Biochemist: The target is an archaeal protein containing a NifU C-terminal domain, from the NIF system of iron-sulfur cluster assembly.

Its sequence is: MVDKQVILDSVGPVQAILDAHDGIVNVLDTTDGVIMISLEGGCTGCSATPMTAMQIYYSLMKLEEVNDVIFANGELPAYMRSFIDDKLNIEQE

The starting minibinder, 92 residues long, is: SDSSDDSAASRLIKRRVIDLLELIIDFLKFLLRRLKEDDGDNDDLIAIIEDAIDFAEDVLEIVKDSDDADELIKLLSEVRERADDALELVEN

Folding the sequences together gives this model.
């Protein structure tokens, strides 16, 4: 069972490498190590950038405590997720 | 020793920035390969991606010589923004 505080502490380094203009990482849920994230960078139609989402996914999926990362607003396109999964050698079912 | 702890933390930040810059470069090269394999006329997009890769590689060399955490984070953000601009063009 993954403690929410351990996950939140792991997000700190990820947030630290984001400039203020890149947005804010909001952790919505951490149940069973499945991290649900919303990127808040502006308004509606204000998309979190795909690159930011990709970097967050890459950084968090490297952690043993993290089983999956899901972006609530679809910030990470499926083909970019697959690129990272291949790079990290991840086979999730 | 406090000097050892500070040095380790600084090296971790720098290592993370370098790792993420290399990730962006790898992704841009992935995009470039996809564009070159597509049958469409992508010469303008290819040039844009190649320029973004060159910029990111130039920044990577600057990052390797810097110990200023604020500079490292800013440079990473600039490369990220450049890559996002390029990606938006590919997707539209």
């Amino acid at each position: 069972m993954v403690d929410k505080q351990v996950i939140l502490d792991s997000v700190g380094p990820v947030q630290a490498i984001l400039d203020a203009h890149d947005g804010i990482v909001n952790v919505l849920d951490t149940t069973d190590g499945v991290i649900m994230i919303s990127l808040e960078g502006g308004c509606t139609g204000c998309s979190a950038t795909p690159m930011t989402a990709m970097q967050i996914y890459y950084s968090l999926m490297k952690l043993e405590e993290v089983n999956d990362v899901i972006f609530a607003n679809g910030e990470l396109p499926a083909y970019m997720r697959s690129f990272i999964d291949d790079k990290l050698n991840i086979e999730q079912e | 020793s406090d000097s050892s702890d500070d040095s380790a933390a600084s090296r971790l930040i720098k290592r993370r920035v370098i790792d993420l810059l290399e990730l962006i470069i790898d992704f841009l090269k992935f995009l470039l390969r996809r564009l070159k394999e597509d049958d469409g006329d992508n010469d303008d997009l290819i040039a844009i991606i190649e320029d973004a890769i060159d910029f990111a590689e130039d920044v990577l060399e600057i990052v390797k010589d810097s110990d200023d955490a604020d500079e490292l984070i800013k440079l990473l953000s600039e490369v990220r923004e450049r890559a996002d601009d390029a990606l938006e063009l590919v997707e539209n």

What site does it cover?

Structural biologist: A mostly helical surface, met by binder helices 1 and 3. On helix 1, Leu23 and Phe27 lie against a largely hydrophobic patch including target Met51, Met54, Tyr58 and Phe83. Helix 3 runs past target Ile17, Thr52 and Gln55. All structures and binding outcomes here are computed, and none has been measured.

Biochemist: Is p.Arg16Phe + p.Leu23Arg + p.Leu31Val a stronger or weaker binder than the starting design?

Structural biologist: Far weaker, by prediction. Leu23 nestles among target Met54, Gln55, Tyr58, Ile84 and Lys87, whereas arginine keeps only Tyr58, with a hydrogen bond. Phe16 adds target Val14, and position 31 hardly participates. A charge in the hydrophobic patch is the likely problem, though the mutations aren't separated.

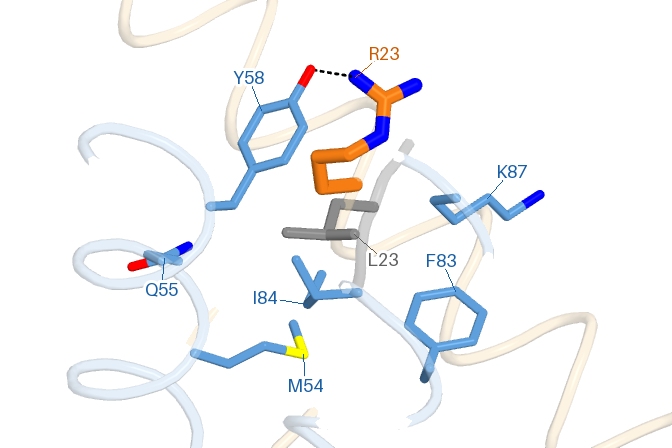
Binder p.Leu23Arg, with the old side chain in gray, the new in orange, and target residues including Met54, Tyr58 and Ile84 in blue. These views use one predicted model apiece and draw its polar contacts as dashes; only those that persist from model to model count as bonds in the text.

Biochemist: Does p.Asp19Met + p.Leu76Phe + p.Leu87Ile weaken or strengthen binding?

Structural biologist: Neither; predicted binding is steady, so the starting design remains the current lead. Met19 gives up the salt bridge to target Lys62 but still leans on Tyr58, suggesting that charge pair is dispensable. On helix 3, Phe76 keeps target Ile17, and Ile87 keeps target Met80 while losing Pro50.

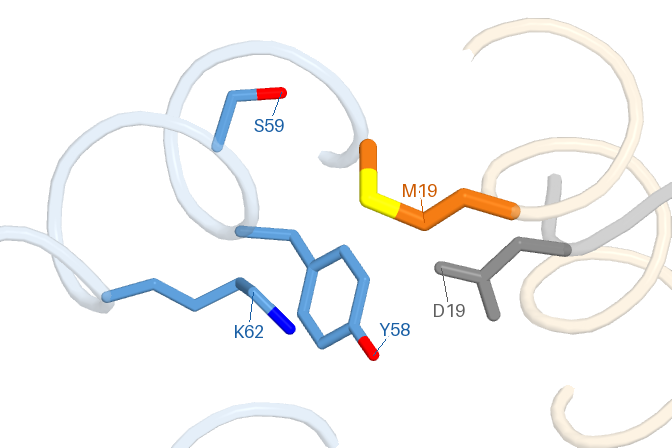
Binder p.Asp19Met beside target Tyr58, Ser59 and Lys62.

Biochemist: Compare p.Ile73Val + p.Arg80Gln + p.Asp84Gln with the current lead: which binds more tightly?

Structural biologist: Neither; they look equivalent in the models. Gln80 loses arginine's salt bridge to target Asp22 but hydrogen bonds to Thr52 and Gln55. Gln84 retains the bond to the target's Met51 backbone, and Val73 shifts from target Ile17 to Ala16. Neutral amides apparently can stand in for these charges.

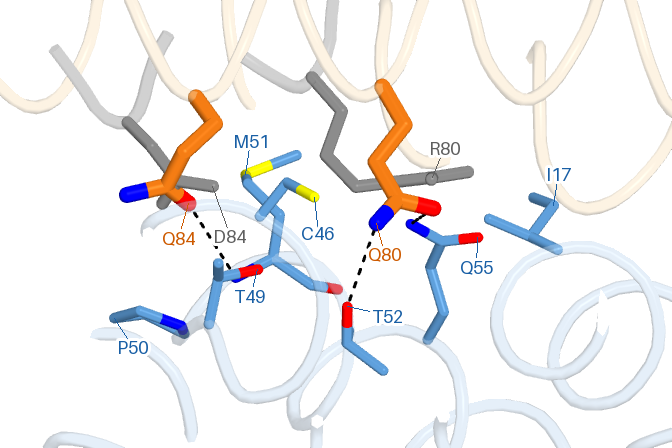
Binder p.Arg80Gln + p.Asp84Gln near target Thr49, Met51, Thr52 and Gln55.

Biochemist: Is the p.Ile24Thr + p.Ser77Leu + p.Arg80Asn mutant stronger or weaker?

Structural biologist: It is predicted to be about on par. The short Asn80 keeps only the hydrogen bond to target Gln55. However, Thr24 now engages target Met51 and Gln55, and Leu77 reaches target Ile17 and His21, which may compensate.

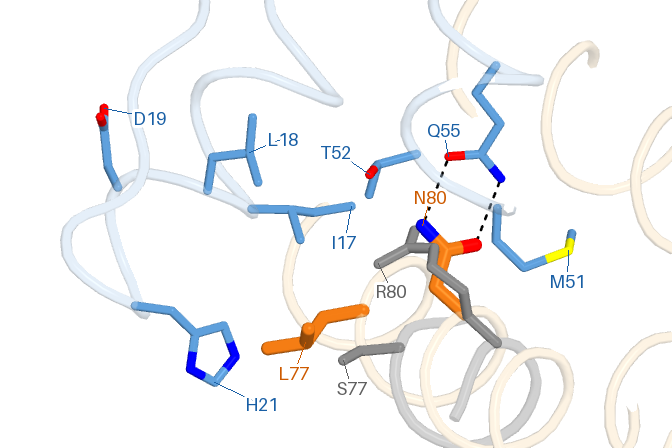
Binder p.Arg80Asn + p.Ser77Leu with target Ile17, His21 and Gln55.

Biochemist: Does p.Leu20Met + p.Phe27Leu + p.Leu76Met weaken or strengthen binding?

Structural biologist: Neither, as modelled. Leu27 loses target Met51 and Tyr79 but still meets Met54, Met80 and Phe83, so a smaller hydrophobic residue seems adequate. Met20 moves from target Ile17, Gln55 and Tyr58 to Pro13 and Val14, while Met76 spans target Pro13 and Ile17.

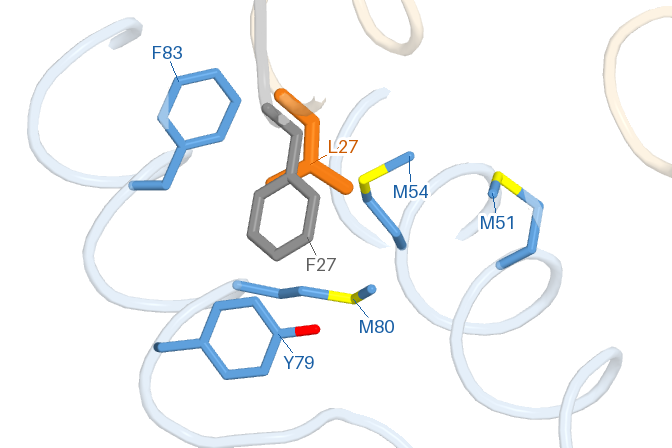
Binder p.Phe27Leu among target Met51, Met54, Tyr79, Met80 and Phe83.

Biochemist: Which binds more tightly, p.Leu23Ala + p.Phe27Gln + p.Ala83Gln or the current lead?

Structural biologist: The current lead, by a large predicted margin. The mutant can't be placed reliably on the target, so there are no new contacts to interpret. Shrinking Leu23 while making Phe27 polar plausibly strips the hydrophobic center, and Gln83 adds a polar group where alanine met target Met51.

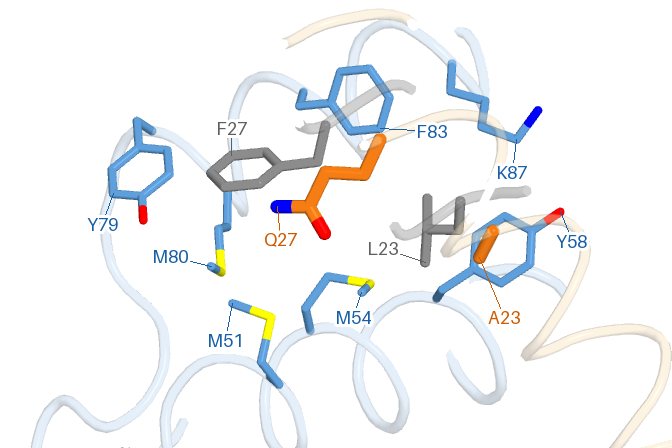
Binder p.Phe27Gln + p.Leu23Ala with target Met51, Met54, Tyr58 and Phe83.

Biochemist: Is p.Leu20Met + p.Leu23Met + p.Phe30Leu a stronger or weaker binder?

Structural biologist: Neither; its computed binding is about the same. Met23 keeps target Met54, Ile84 and Lys87, trading Gln55 and Tyr58 for Phe83. Met20 still covers target Gln55 and Tyr58, and Leu30 stays on target Phe83. Flexible, nonpolar methionine probably fills much the same space as leucine.

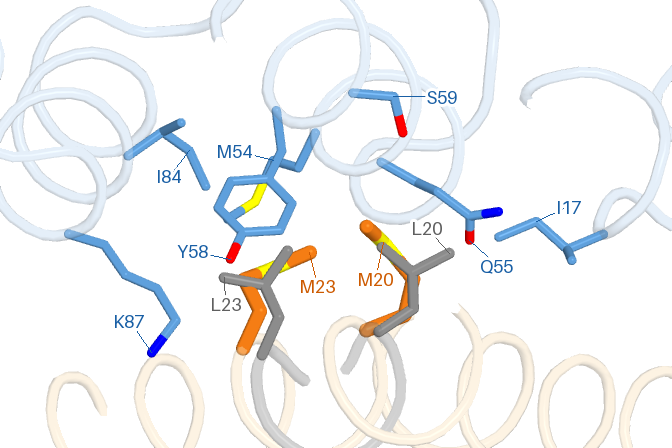
Binder p.Leu23Met + p.Leu20Met near target Met54, Gln55, Tyr58 and Ile84.

Biochemist: Does p.Leu20Ile + p.Leu23Phe + p.Arg34Ile weaken or strengthen binding?

Structural biologist: It weakens predicted binding. Phe23 keeps all of leucine's partners and adds target Phe83. Ile20 exchanges target Ile17 and Tyr58 for Pro13, and position 34 loses a glancing contact with target Tyr79. The contacts offer no clear cause; a rigid ring at 23 or beta branching at 20 may fit less comfortably.

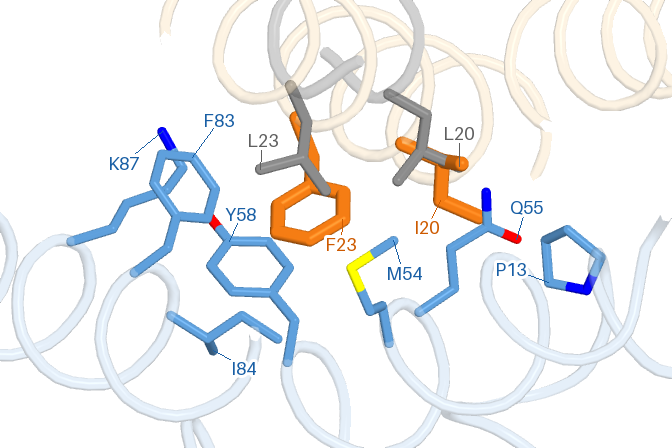
Binder p.Leu23Phe + p.Leu20Ile beside target Pro13, Met54, Tyr58 and Phe83.

Biochemist: Compare p.Arg16Gln + p.Ile73Val + p.Leu76His with the current lead: which binds more tightly?

Structural biologist: The mutant, according to the prediction, and it becomes the current lead. Gln16 stays on target Pro13 and adds a hydrogen bond to the Asp9 backbone. His76 keeps target Ile17, gains Pro13 and hydrogen bonds to Gln55. Val73 leaves target Ile17 and only grazes Ala16. Adding polar bonds while preserving packing at 16 and 76 may explain the gain, but no single mutation can take the credit.

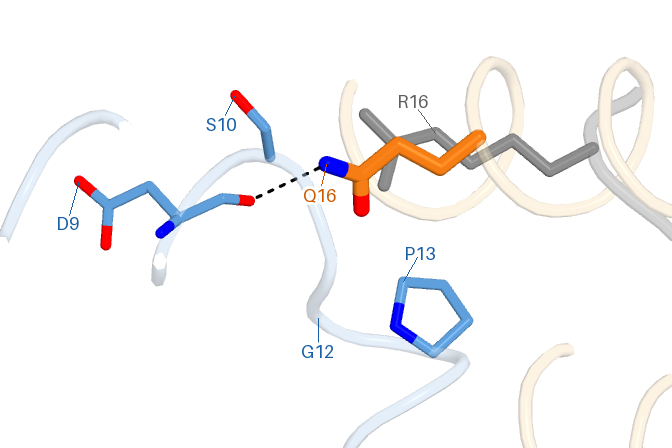
Binder p.Arg16Gln with target Asp9, Ser10, Gly12 and Pro13.

Biochemist: On that background, is p.Gln16Met + p.Leu23Gln + p.Leu31Trp stronger or weaker?

Structural biologist: Much weaker, as computed. Met16 gains packing but loses the bond to the target's Asp9 backbone. Gln23 hydrogen bonds to target Gln55 yet lets go of Met54 and Lys87. Burying an amide there probably costs more than Trp31 recovers by reaching target Tyr79.

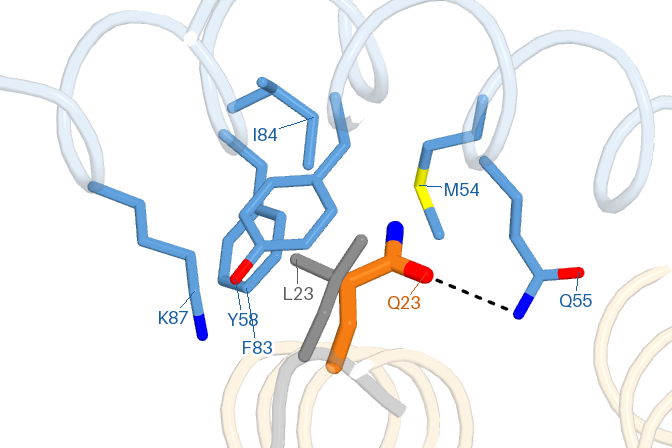
Binder p.Leu23Gln among target Met54, Gln55, Tyr58 and Ile84.

Biochemist: Does p.Ile24Asp + p.Phe30Trp + p.Ala83Leu weaken or strengthen binding?

Structural biologist: Neither; it is expected to hold steady, and the mutations aren't kept. Trp30 covers target Tyr79 and Phe83, as phenylalanine does in the current lead. From previously marginal positions, Asp24 hydrogen bonds to target Gln55 and Leu83 rests on target Met51. Extra contacts need not bring an advantage.

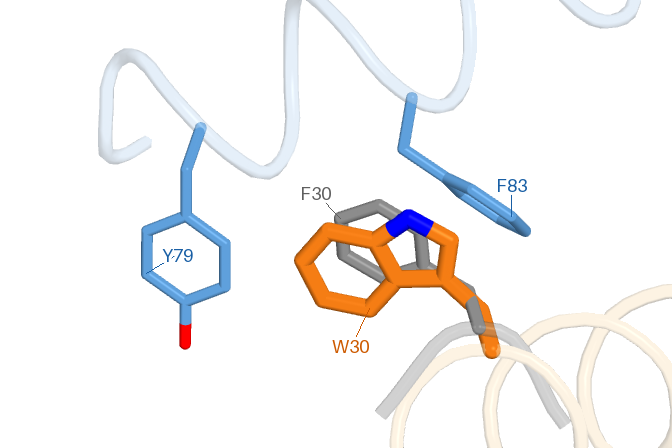
Binder p.Phe30Trp beside target Tyr79 and Phe83.

Biochemist: Which binds more tightly, p.Asp19Ser + p.Leu87Met + p.Glu88Asp or the current lead?

Structural biologist: Neither; the predictions look alike. Ser19 replaces the salt bridge with hydrogen bonds to target Tyr58 and Lys62, perhaps an even trade. Met87 adds target Met80 and Asp88 bonds to target Ser47, without evident benefit.

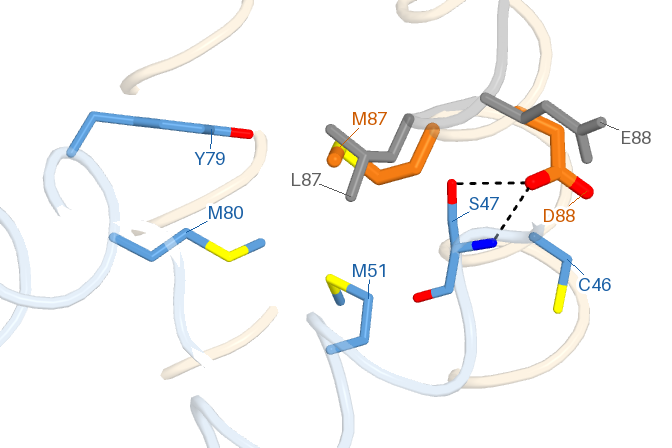
Binder p.Leu87Met + p.Glu88Asp near target Ser47, Met51 and Met80.

Biochemist: Is p.Leu20Tyr + p.Leu23Gln + p.Arg80Gln a stronger or weaker binder?

Structural biologist: Far weaker, in the prediction. Tyr20 leaves target Pro13 for Val14 and a hydrogen bond to Ser59. Gln23 keeps most of leucine's neighbors but offers them a polar group. Gln80 still bonds to target Thr52 and Gln55, losing Ile17 and Ala48. Since Gln80 is tolerated in an earlier mutant, I suspect positions 20 and 23.

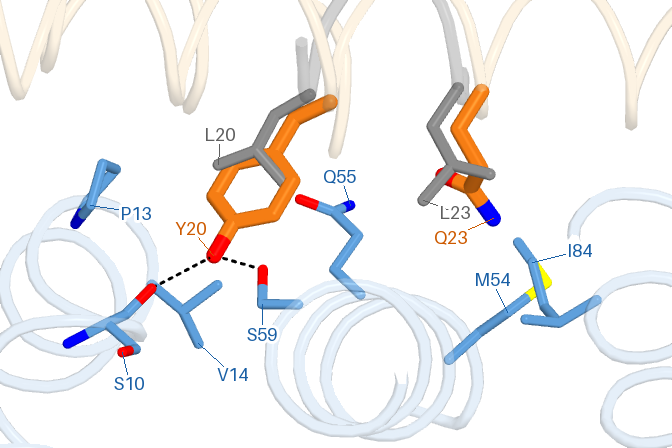
Binder p.Leu23Gln + p.Leu20Tyr with target Val14, Met54, Gln55 and Ser59.

Biochemist: Does p.His76Arg + p.Asp84Ser + p.Leu87Ser weaken or strengthen binding?

Structural biologist: It weakens modelled binding. Arg76 gains a salt bridge to target Asp22 but leaves Pro13, as do binder Val17 and Leu20, and Gln16 loses its bond to target Asp9. The two small serines surrender most of their predecessors' packing around target Met51. Either set of losses could outweigh the new charge pair.

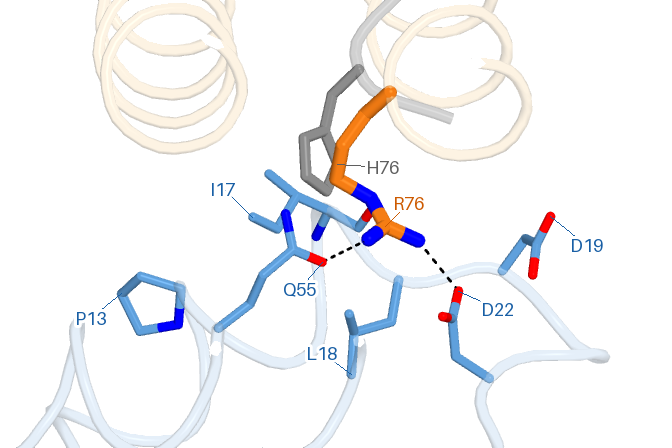
Binder p.His76Arg near target Pro13, Ile17, Asp22 and Gln55.

Biochemist: Compare p.Leu12Lys + p.Ala47Arg + p.Ser77Glu with the current lead: which binds more tightly?

Structural biologist: The mutant is predicted to, and all three mutations carry forward. Glu77 lies against target Ile17, which serine only brushes, and binder Leu20 picks up target Val14. Lys12 merely skims target Asp9, and Arg47, on helix 2, has no consistent target partner. These contacts explain little; charged, helix-friendly surface residues might help the binder itself.

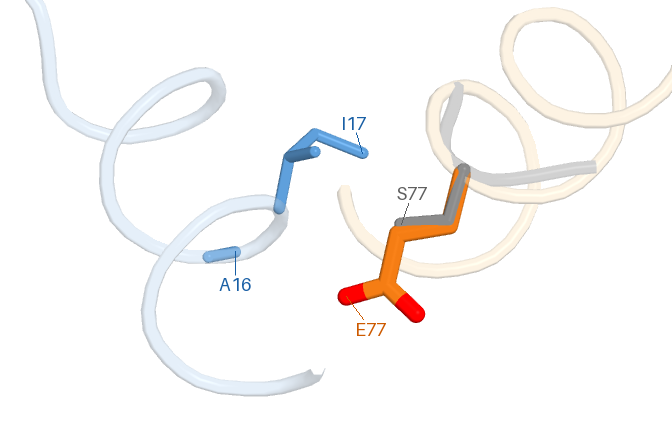
Binder p.Ser77Glu beside target Ala16 and Ile17.

Biochemist: Is p.Ile13Met + p.Ile24Phe + p.Glu81Asn stronger or weaker than this new lead?

Structural biologist: Much weaker, by prediction. Met13 reaches target Pro13 and Phe24 settles onto target Met51 and Gln55, while position 81 stays out of contact. Binder Arg80, however, loses its packing against target Ile17 and Met51. The ring at 24 may crowd a space that accepts the smaller threonine and aspartate.

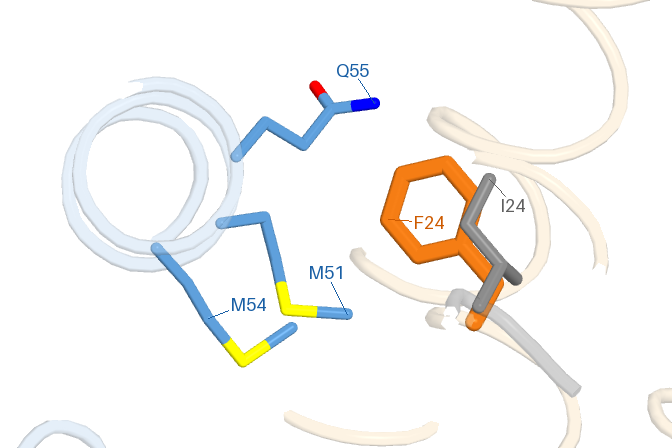
Binder p.Ile24Phe with target Met51, Met54 and Gln55.

Biochemist: Does p.Leu23Tyr + p.Phe27Trp + p.Glu91Arg weaken or strengthen binding?

Structural biologist: It sharply weakens computed binding. Tyr23 trades target Gln55 for Phe83, Trp27 loses target Tyr79 and Met80, and Arg91 forfeits glutamate's hydrogen bond to target Tyr79. Binder Phe30 also slips off that tyrosine. The larger rings may keep helix 1 from seating closely.

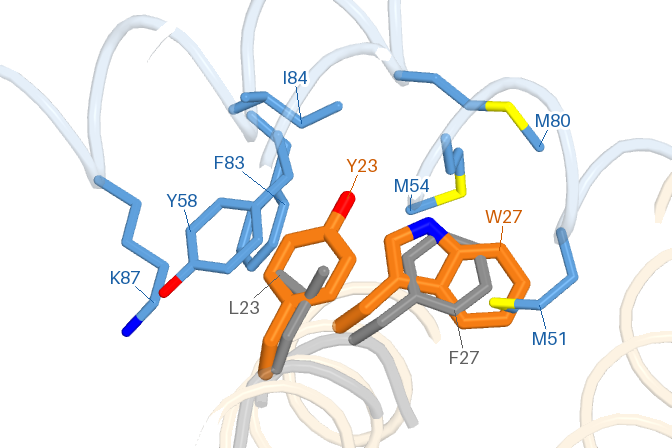
Binder p.Leu23Tyr + p.Phe27Trp among target Met51, Met54, Tyr58 and Phe83.

Biochemist: Which binds more tightly, p.Leu20Trp + p.Leu23Tyr + p.Arg80Ile or the current lead?

Structural biologist: The current lead, by a wide margin in the models. Trp20 spreads onto target Val11, Tyr58 and Ser59, and Tyr23 adds target Phe83. Ile80 cannot make arginine's hydrogen bonds to target Ala48, Thr52 and Gln55, and binder Asp84 loses its bond to target Ser47. Bulk on helix 1 seems a poor exchange for polar anchoring on helix 3.

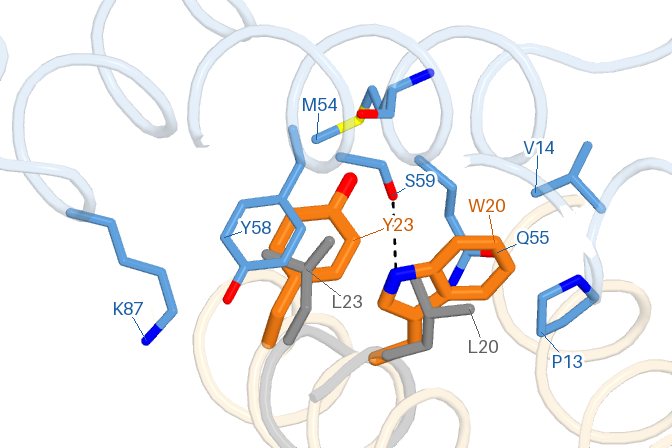
Binder p.Leu23Tyr + p.Leu20Trp near target Pro13, Gln55, Tyr58 and Ser59.

Biochemist: Is p.Lys12Asn + p.Leu20Tyr + p.Phe30Tyr a stronger or weaker binder?

Structural biologist: Far weaker, as predicted. Tyr20 again bonds to target Ser59 but abandons Pro13 and Val14. Binder Val17 and His76 also lose target Pro13, and Gln16 loses its bond to target Asp9. Tyr30 drops target Tyr79, while Asn12 stays peripheral. With Leu23 intact, this adds to the suspicion that a large ring at 20 disturbs the fit.

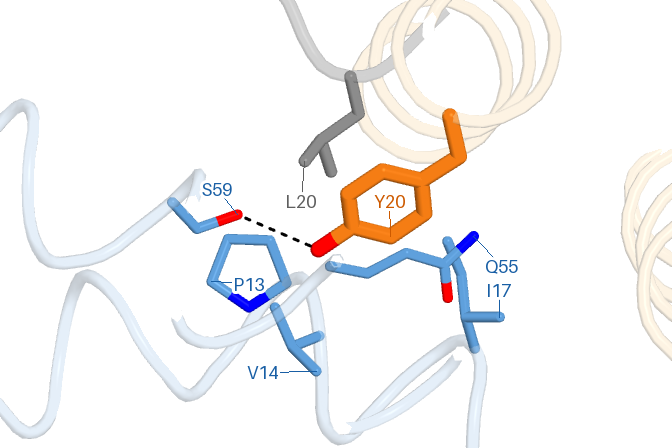
Binder p.Leu20Tyr with target Pro13, Val14, Ile17, Gln55 and Ser59.

Biochemist: Which design is best overall?

Structural biologist: The one combining p.Arg16Gln + p.Ile73Val + p.Leu76His with p.Leu12Lys + p.Ala47Arg + p.Ser77Glu. It is predicted to bind far better than the starting design, with a confidently modelled interface.

Its sequence is: SDSSDDSAASRKIKRQVIDLLELIIDFLKFLLRRLKEDDGDNDDLIRIIEDAIDFAEDVLEIVKDSDDADELVKLHEEVRERADDALELVEN

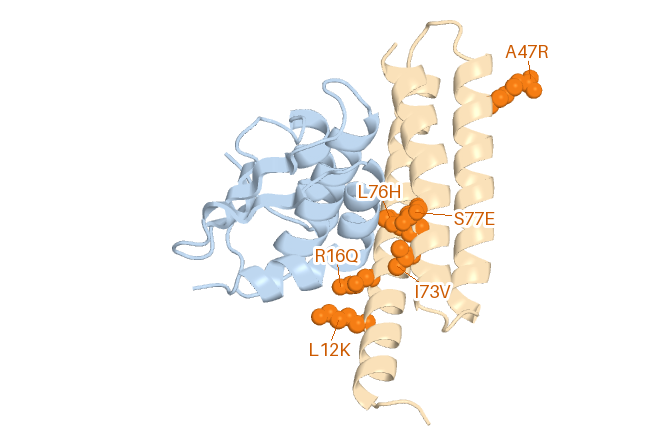
The whole final complex, with the target in pale blue, the binder in pale orange, and side chains that differ from the start as orange spheres.

Biochemist: So what does this target want from a binder?

Structural biologist: The mutations come in groups, so preferences at single positions are inferences. The predictions favor a hydrophobic center of moderate size on helix 1: leucine or methionine at 23, facing target Met54 and Ile84, phenylalanine or leucine at 27, facing target Met80 and Phe83, and leucine or methionine at 20. Position 30 accepts phenylalanine, leucine or tryptophan.

Around that center, they favor side chains that both pack and hydrogen bond: Gln16 at target Asp9 and Pro13, His76 at target Pro13, Ile17 and Gln55, and arginine or an amide at 80 for target Gln55. Binder Asp84 and Leu87 cover target Ser47 and Met51, Glu77 meets target Ile17, and Glu91 bonds to target Tyr79. The salt bridge from binder Asp19 looks replaceable, while that from Asp26 to target Lys87 is untested.

The predictions argue against charged, polar, tiny or aromatic residues at 23, large rings at 20 or 24, and glutamine or tryptophan at 27. They favor a close fit over added bulk, even when the bulkier residue touches more of the target.